The target is an anti-sigma factor antagonist from Bacillota. Its binding site is a largely helical surface, with a nonpolar patch bordered by serines, charged side chains and loop residues.

Target sequence: MKIDVKQENGIFVVDLEGRMDTNTSPEFQKEMETYYSQEGFKMVLDFDKLDFVSSAGLRVLLLIQKKSKALNGSLVIKNVKPEIQEVFDMTGFSDILTIE

Starting sequence of the 88-residue minibinder: SIIDDIKVILGLAEGVDALGAKALKLRKKGKREDARRLIRENAERILVEFLEENRDISPALRRYLKVVHKRMIRYVFKNVLFIGPEEQ

Backbone model:
């Protein structure tokens, strides 16, 4: 899984490529933790090149959502492919995530 | 609560994903038919065992878990058997 992070107007924009599964989710979680620093941080995850999400990936997304709320920040997920949107819909994540 | 329901659904998804991970290992070794058989032979058992371990959930959630399980198995089946490095 390839992770590219940049800052635009005070927002961490994270480009993800590949698969978010049991093997890659720990690295993703660890990488995201390096960017949590202050109250009110804002993060956008770009799913345009992400082809798969497992329960391990969903658990990390839930953790990031919890951290964004605790720090009065935000998490937005963009460009979700139809198959992953279905995973979010059937697991209930569509009700707690901001997906654009 | 919706978070409690999501946690239960994730629990089932973990069992399905563990099956998928085993099947993926077989697929990466070029054993596509063994991977397919592993999923087909174990999919129902995962649901049955999970429901036995979680008898205190509402009837509505119990019914919905059967729908989620079917869809998650299909998702794992598609994403393990039809993509990845075993396409050589």
């Amino acid at each position: 899984m390839k992770i590219d992070v940049k800052q635009e107007n005070g927002i961490f924009v994270v480009d993800l490529e590949g698969r978010m599964d049991t093997n890659t989710s720990p690295e993703f979680q660890k990488e995201m933790e390096t960017y949590y620093s202050q109250e009110g941080f804002k993060m956008v995850l770009d799913f345009d090149k992400l082809d798969f999400v497992s329960s391990a990936g969903l658990r990390v997304l839930l953790l990031i959502q919890k951290k964004s709320k605790a720090l009065n920040g935000s998490l937005v997920i963009k460009n979700v492919k139809p198959e992953i949107q279905e995973v979010f819909d059937m697991t209930g994540f569509s009700d707690i995530l901001t997906i654009e | 609560s919706i978070i409690d329901d999501i946690k239960v659904i994730l629990g089932l998804a973990e069992g399905v994903d563990a099956l998928g991970a085993k099947a993926l290992k077989l697929r990466k070794k070029g054993k596509r038919e063994d991977a397919r058989r592993l999923i087909r032979e174990n999919a129902e058992r995962i649901l049955v065992e999970f429901l036995e371990e979680n008898r205190d959930i509402s009837p509505a959630l119990r019914r919905y878990l059967k729908v989620v399980h079917k869809r998650m198995i299909r998702y794992v089946f598609k994403n393990v058997l039809f993509i990845g490095p075993e396409e050589q």

Binder helix 1 lies against target S54, S55, L58, R59, T91, G92, F93 and I96, while helix 3 meets target F52, V53, E83, V87 and M90. All structures and binding effects described here are computed, not measured. Each candidate carries substitutions in the binder and is compared with the reference, the best design up to that point.

## Candidate 1: E14D

Binder E14, in helix 1, rests against target R59 and forms a salt bridge with it. Shortened to aspartate, it yields a candidate that scores above the starting design and becomes the reference. D14 keeps the salt bridge and adds a hydrogen bond to target S55, which suggests that the shorter side chain holds its carboxylate where it can serve both partners.

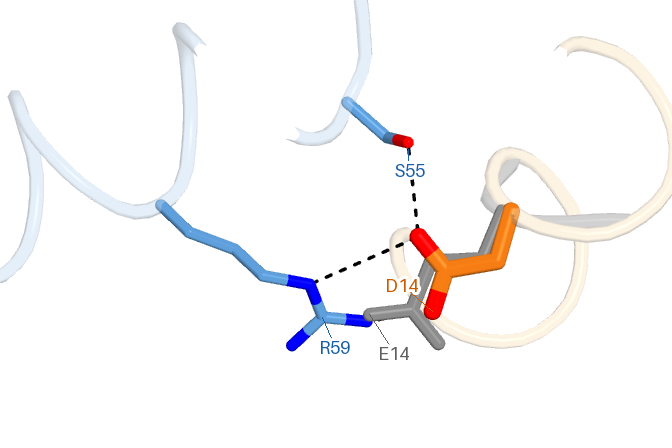
E14D beside target S55 and R59, with the old side chain gray, the new one orange and target residues blue. Only one of the repeated predictions is pictured each time, with dashes for its possible hydrogen bonds; the description keeps to bonds found in a majority of the models.

## Candidate 2: I9E, D14A, D17K

All of these substitutions fall in helix 1, where I9 touches target T91, D14 engages target S55 and R59, and D17 lies against target S54 while hydrogen bonding to S55. The candidate comes out far behind in the prediction. No reliable bound arrangement emerges, so new contacts cannot be assigned. Removing the aspartates and placing a charge at a nonpolar position may both contribute.

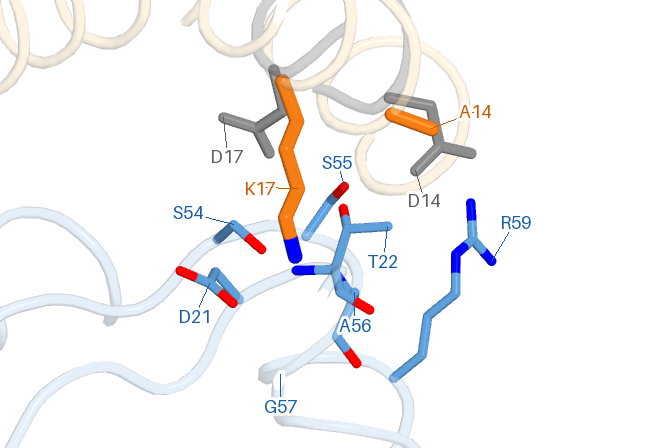
D17K and D14A, overlaid on the reference pose, near target S54, S55 and R59.

## Candidate 3: L10Y

Tyrosine replaces L10, a helix 1 residue nestled among target S55, L58, R59 and F93. The substitution is expected to reduce affinity sharply. Y10 retains much of this packing and hydrogen bonds to R59 and the S55 backbone, but binder I3 loses contact with target I96. The larger ring probably fits poorly and disturbs the seating of the helix, a cost the new hydrogen bonds do not repay.

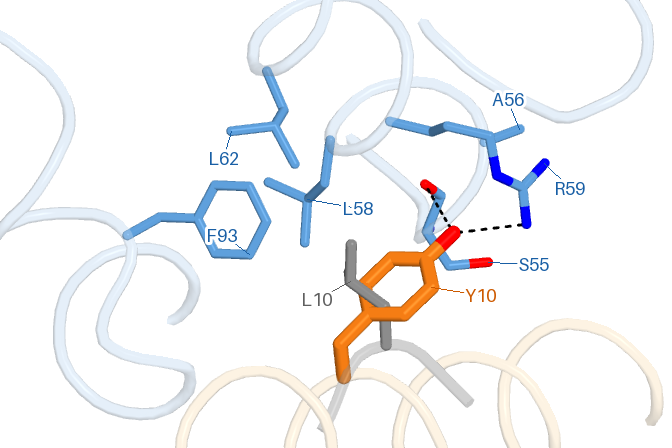
L10Y among target S55, L58, R59, L62 and F93.

## Candidate 4: Y75L

In helix 3, Y75 contacts target F52 and V87 and hydrogen bonds to the backbone of V53. With leucine here, the candidate comes out ahead in the prediction, and Y75L is carried forward. L75 leans instead on target E86 and M90, and binder V68 also reaches M90. Closer nonpolar packing around this methionine plausibly outweighs the lost tyrosine contacts.

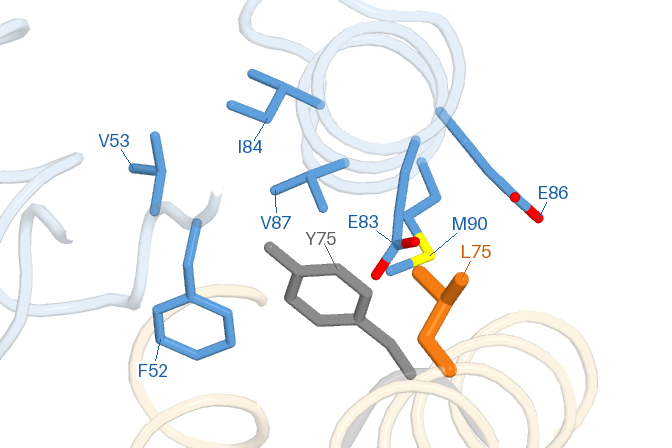
Y75L with target F52, V53, E86, V87 and M90.

## Candidate 5: I2V

I2, at the start of helix 1, sits against target D95 and I96. Trimming it to valine is predicted to be harmless but brings no gain, so the reference stands. V2 only grazes the same residues, implying that this peripheral contact contributes little.

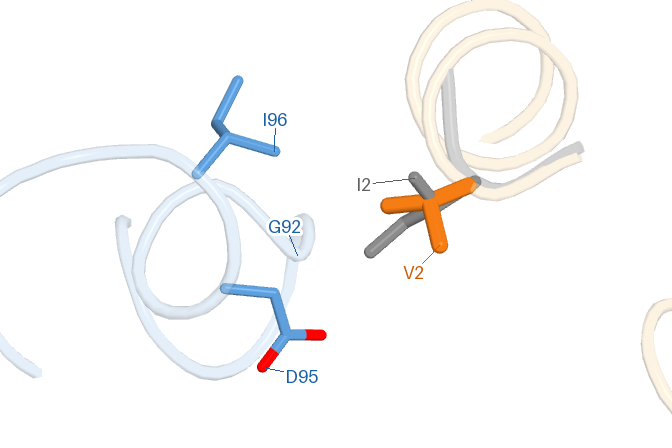
I2V near target G92, D95 and I96.

## Candidate 6: D14F

Phenylalanine takes the place of binder D14, the polar partner of target S55 and R59. This candidate scores far below the reference. The ring touches both residues but offers neither the hydrogen bond nor the salt bridge. Binder L10 also loses its packing with target R59, and binder D17 with target S54. Nonpolar bulk appears to be a poor replacement for a carboxylate here.

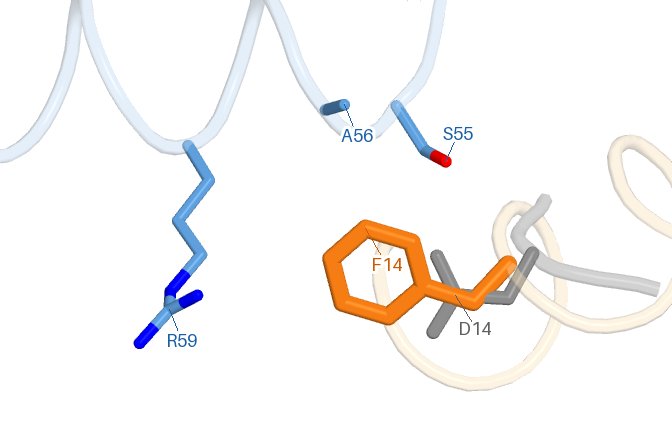
D14F beside target S55, A56 and R59.

## Candidate 7: I2L, I3M, L10Q

In the reference, helix 1 places I2 against target D95 and I96, I3 against I96, and L10 among S55, L58, R59 and F93. Changing them together is predicted to be very harmful. L2 makes only marginal contact, M3 moves to target L62, and Q10 keeps only F93, although binder N79 gains a hydrogen bond to target R19. A polar amide in the leucine's nonpolar seat is a likely cause, but its effect is not isolated.

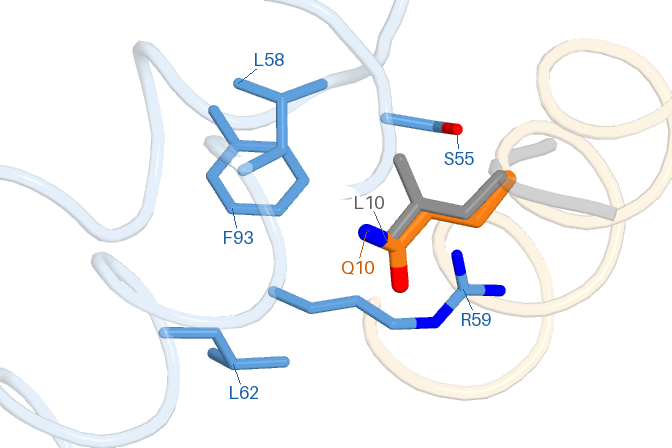
L10Q among target S55, L58, R59, L62 and F93.

## Candidate 8: N79Q

N79 of helix 3, which lies against target F52, is lengthened to glutamine. The candidate scores about level with the reference and is not retained. Q79 still meets F52, so this contact seems to accept either amide.

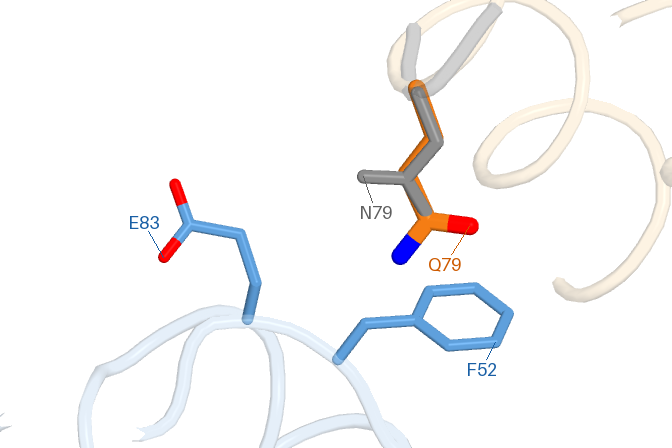
N79Q near target F52 and E83.

## Candidate 9: D17N

Binder D17 touches target S54 and hydrogen bonds to both the backbone and the side chain of S55. Its conversion to asparagine is expected to reduce affinity greatly. N17 keeps the side-chain hydrogen bond but loses the backbone bond and the S54 contact. Because the residues are similar in size, the loss probably reflects chemistry: a carboxylate accepts hydrogen bonds through both oxygens, whereas the neutral amide replaces one with a donor.

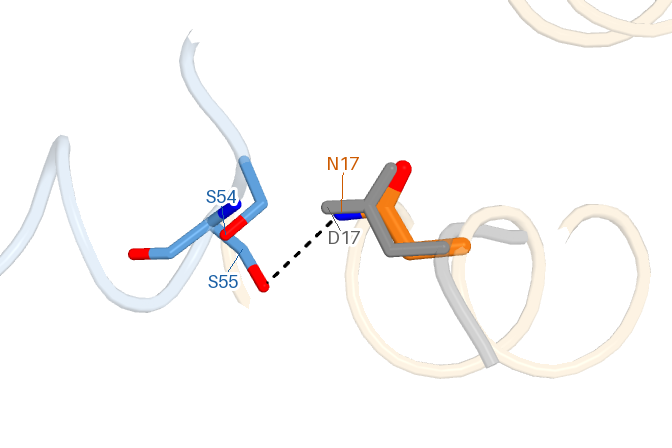
D17N beside target S54 and S55.

## Candidate 10: D14H

Histidine is substituted for binder D14, which links target S55 and R59. The result scores below the reference. H14 scarcely reaches either partner, and binder L10 loses contact with S55. A mostly neutral ring presumably cannot reproduce the attraction between aspartate and arginine.

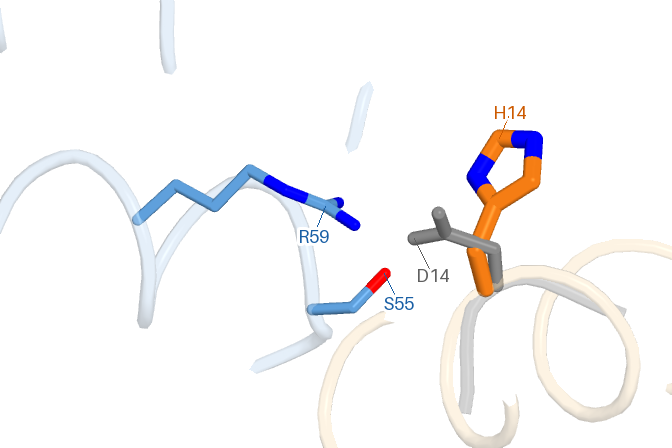
D14H beside target S55 and R59.

## Candidate 11: K78R

K78, in helix 3, forms a salt bridge with target E83. Arginine at this position is expected to leave affinity about unchanged, and lysine is kept. R78 only brushes E83, suggesting that the salt bridge adds little, as is common for ion pairs exposed to water.

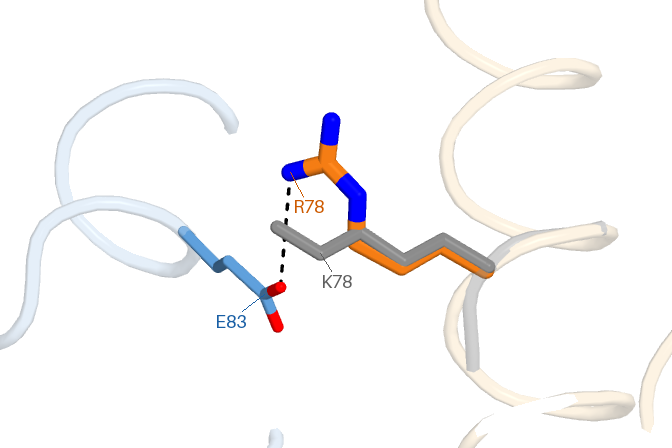
K78R with target E83.

## Candidate 12: I83L

Binder I83 lies in a loop and has no persistent contact with the target. Exchanging it for leucine is predicted to be harmless, with no benefit, and the reference is unchanged. L83 likewise stays clear of the interface, which probably explains the indifference.

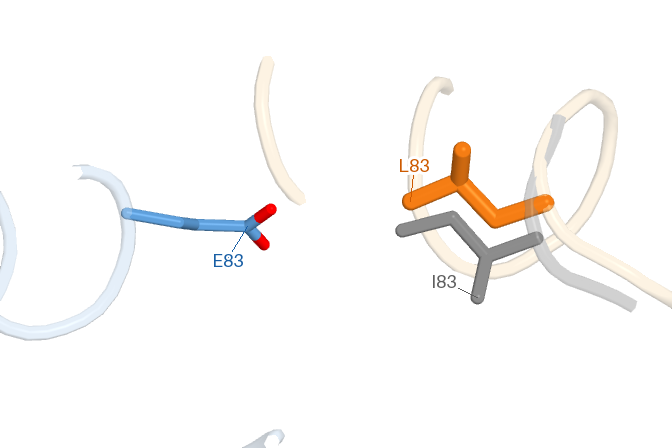
Binder I83L shown with target E83.

## Candidate 13: G11D, F77L, N79M

G11 in helix 1 lies just within reach of target R59. In helix 3, F77 has no lasting target contact and N79 touches target F52. The combined substitutions come out behind in the prediction. D11 forms a salt bridge with R59, the binder L10 backbone gains a hydrogen bond to the same arginine, M79 contacts target F52 and E83, and L77 stays off the interface. These added contacts do not explain the decline.

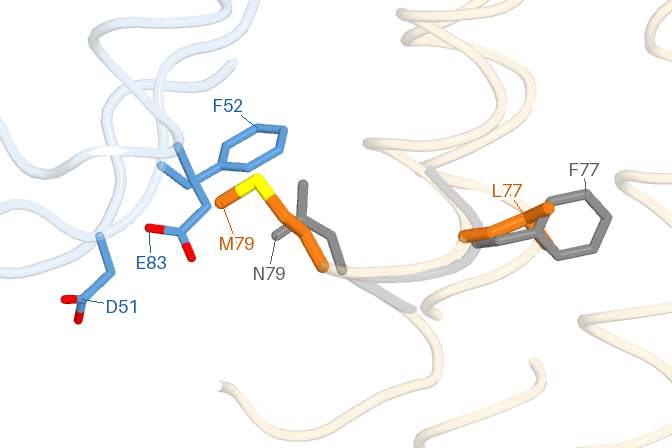
N79M and F77L with target D51, F52 and E83.

## Candidate 14: I3D, I9Y, K78H

These substitutions alter I3 and I9 of helix 1, which touch target I96 and T91 respectively, and K78 of helix 3, which pairs with target E83. The candidate scores far below the reference. Its placement on the target is too uncertain for contacts to be read. A charge facing I96 or a bulky ring beside T91 could disrupt packing, but the effects cannot be separated.

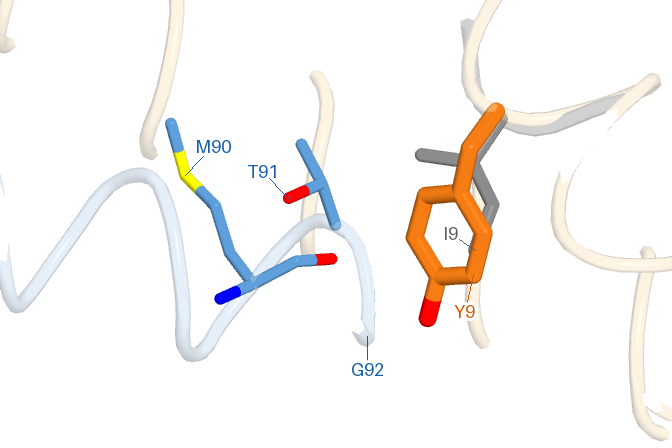
I9Y, overlaid on the reference pose, near target M90, T91 and G92.

## Candidate 15: D14Q

Glutamine replaces binder D14, removing the carboxylate that engages target S55 and R59. The substitution is predicted to be harmful. Q14 hydrogen bonds to R59, but the salt bridge and the bond to S55 are gone, as is the contact of binder L10 with S55. Together with the glutamate, phenylalanine and histidine variants, this suggests that both negative charge and short reach matter.

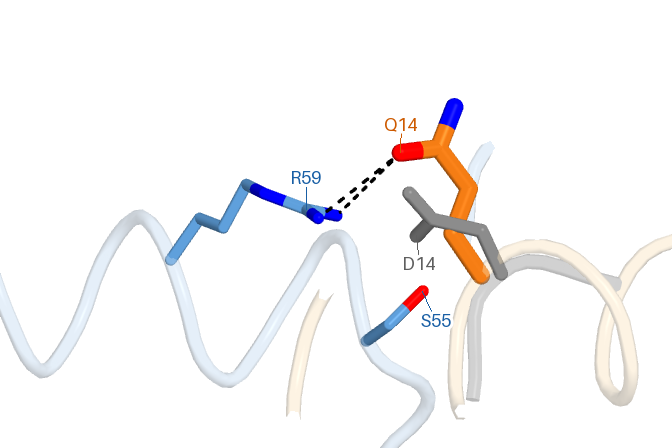
D14Q beside target S55 and R59.

## Candidate 16: A13M, L24E, N79R

In helix 1, A13 makes only glancing contact with target S55, as does L24 with target R19. N79 in helix 3 rests on target F52. Together the substitutions are expected to enhance affinity, and this candidate becomes the reference.

M13 fits against target S54, S55 and L58, and E24 forms a salt bridge with R19. R79 keeps the F52 contact but brings its positive charge near R19. The added packing and ion pair may outweigh this repulsion, although no substitution can be credited individually.

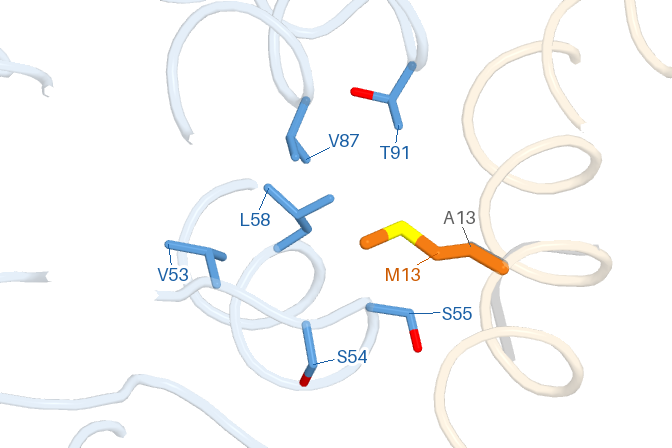
A13M among target V53, S54, S55, L58, V87 and T91.

## Candidate 17: M13A, D17S, K31L

Binder M13, which contacts target S54, S55 and L58, reverts to alanine. D17, the partner of target S54 and S55, becomes serine, and K31, in a binder loop off the interface, becomes leucine. In the prediction this set falls far behind. None of the new residues holds a steady target contact and the binder shifts, losing its E24 and K78 salt bridges and the contact of L10 with target S55. Shortening positions 13 and 17 together probably removes an anchor for helix 1.

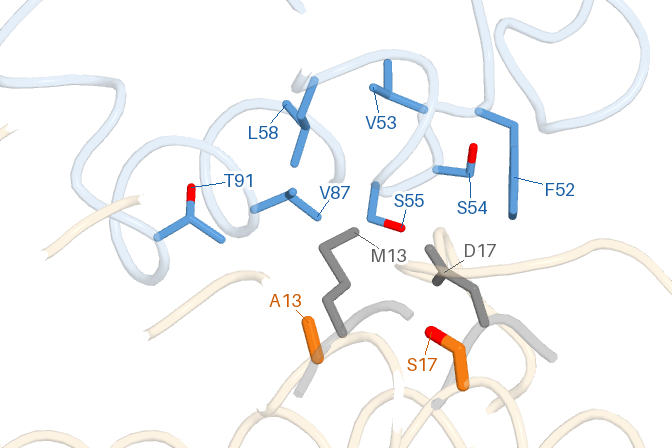
M13A and D17S with target residues including S54, S55 and L58.

## Candidate 18: K7E, D17S, Y64R

K7 in helix 1 sits near the like charge of target K66, and binder D17 engages target S54 and S55. Y64 in helix 3 lies against target M90 and hydrogen bonds to its backbone. The candidate scores below the reference. E7 gains a salt bridge with K66 and touches target L62, but S17 hardly reaches S55 and R64 only skims target D89 to G92. The binder's E24 and K78 salt bridges and its L10 contact with S55 also disappear. Losses around S55 and M90 seem to exceed any benefit of the new charge pair.

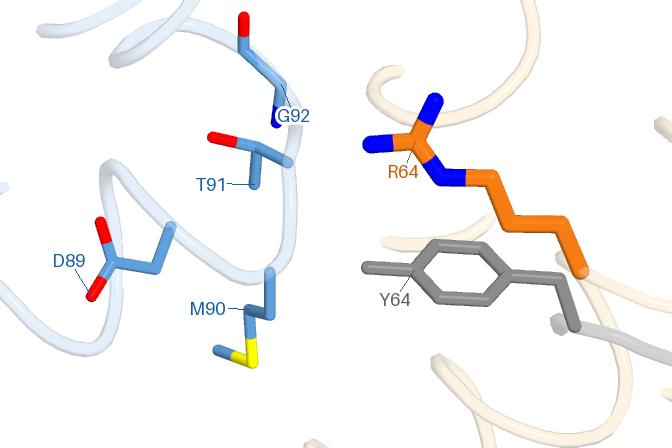
Y64R near target D89, M90, T91 and G92.

## Final design and interface preferences

Candidate 16 is the best design overall. It carries A13M, E14D, L24E, Y75L and N79R, scores far above the starting design, and has a confidently predicted interface.

Final sequence: SIIDDIKVILGLMDGVDALGAKAEKLRKKGKREDARRLIRENAERILVEFLEENRDISPALRRYLKVVHKRMIRLVFKRVLFIGPEEQ

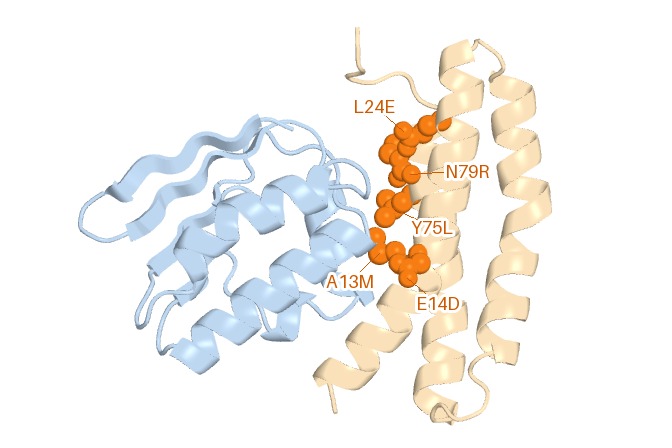
The final complex, with the target pale blue, the binder pale orange and side chains that differ from the start as orange spheres.

The predictions favor short acidic side chains at binder positions 14 and 17, with D14 linking target S55 and R59 and D17 holding the backbone and side chain of S55. Beside them, they favor leucine at position 10 against target L58 and F93, while binder I3, I6 and I9 extend the nonpolar face over target T91 to I96. M13, E24 and R79 are predicted to be helpful as a set. On helix 3, leucine is preferred to tyrosine at position 75, where it joins binder Y64, V68, R71 and M72 around target M90.

Conservative substitutions at binder positions 2, 78, 79 and 83 make little predicted difference. The changes to avoid are neutral or bulky residues at 14, loss of the carboxylate at 17, and tyrosine or, less certainly, glutamine at 10. Extra hydrogen bonds and salt bridges do not by themselves improve predicted binding, particularly when existing packing or the bonds to target S55 are given up.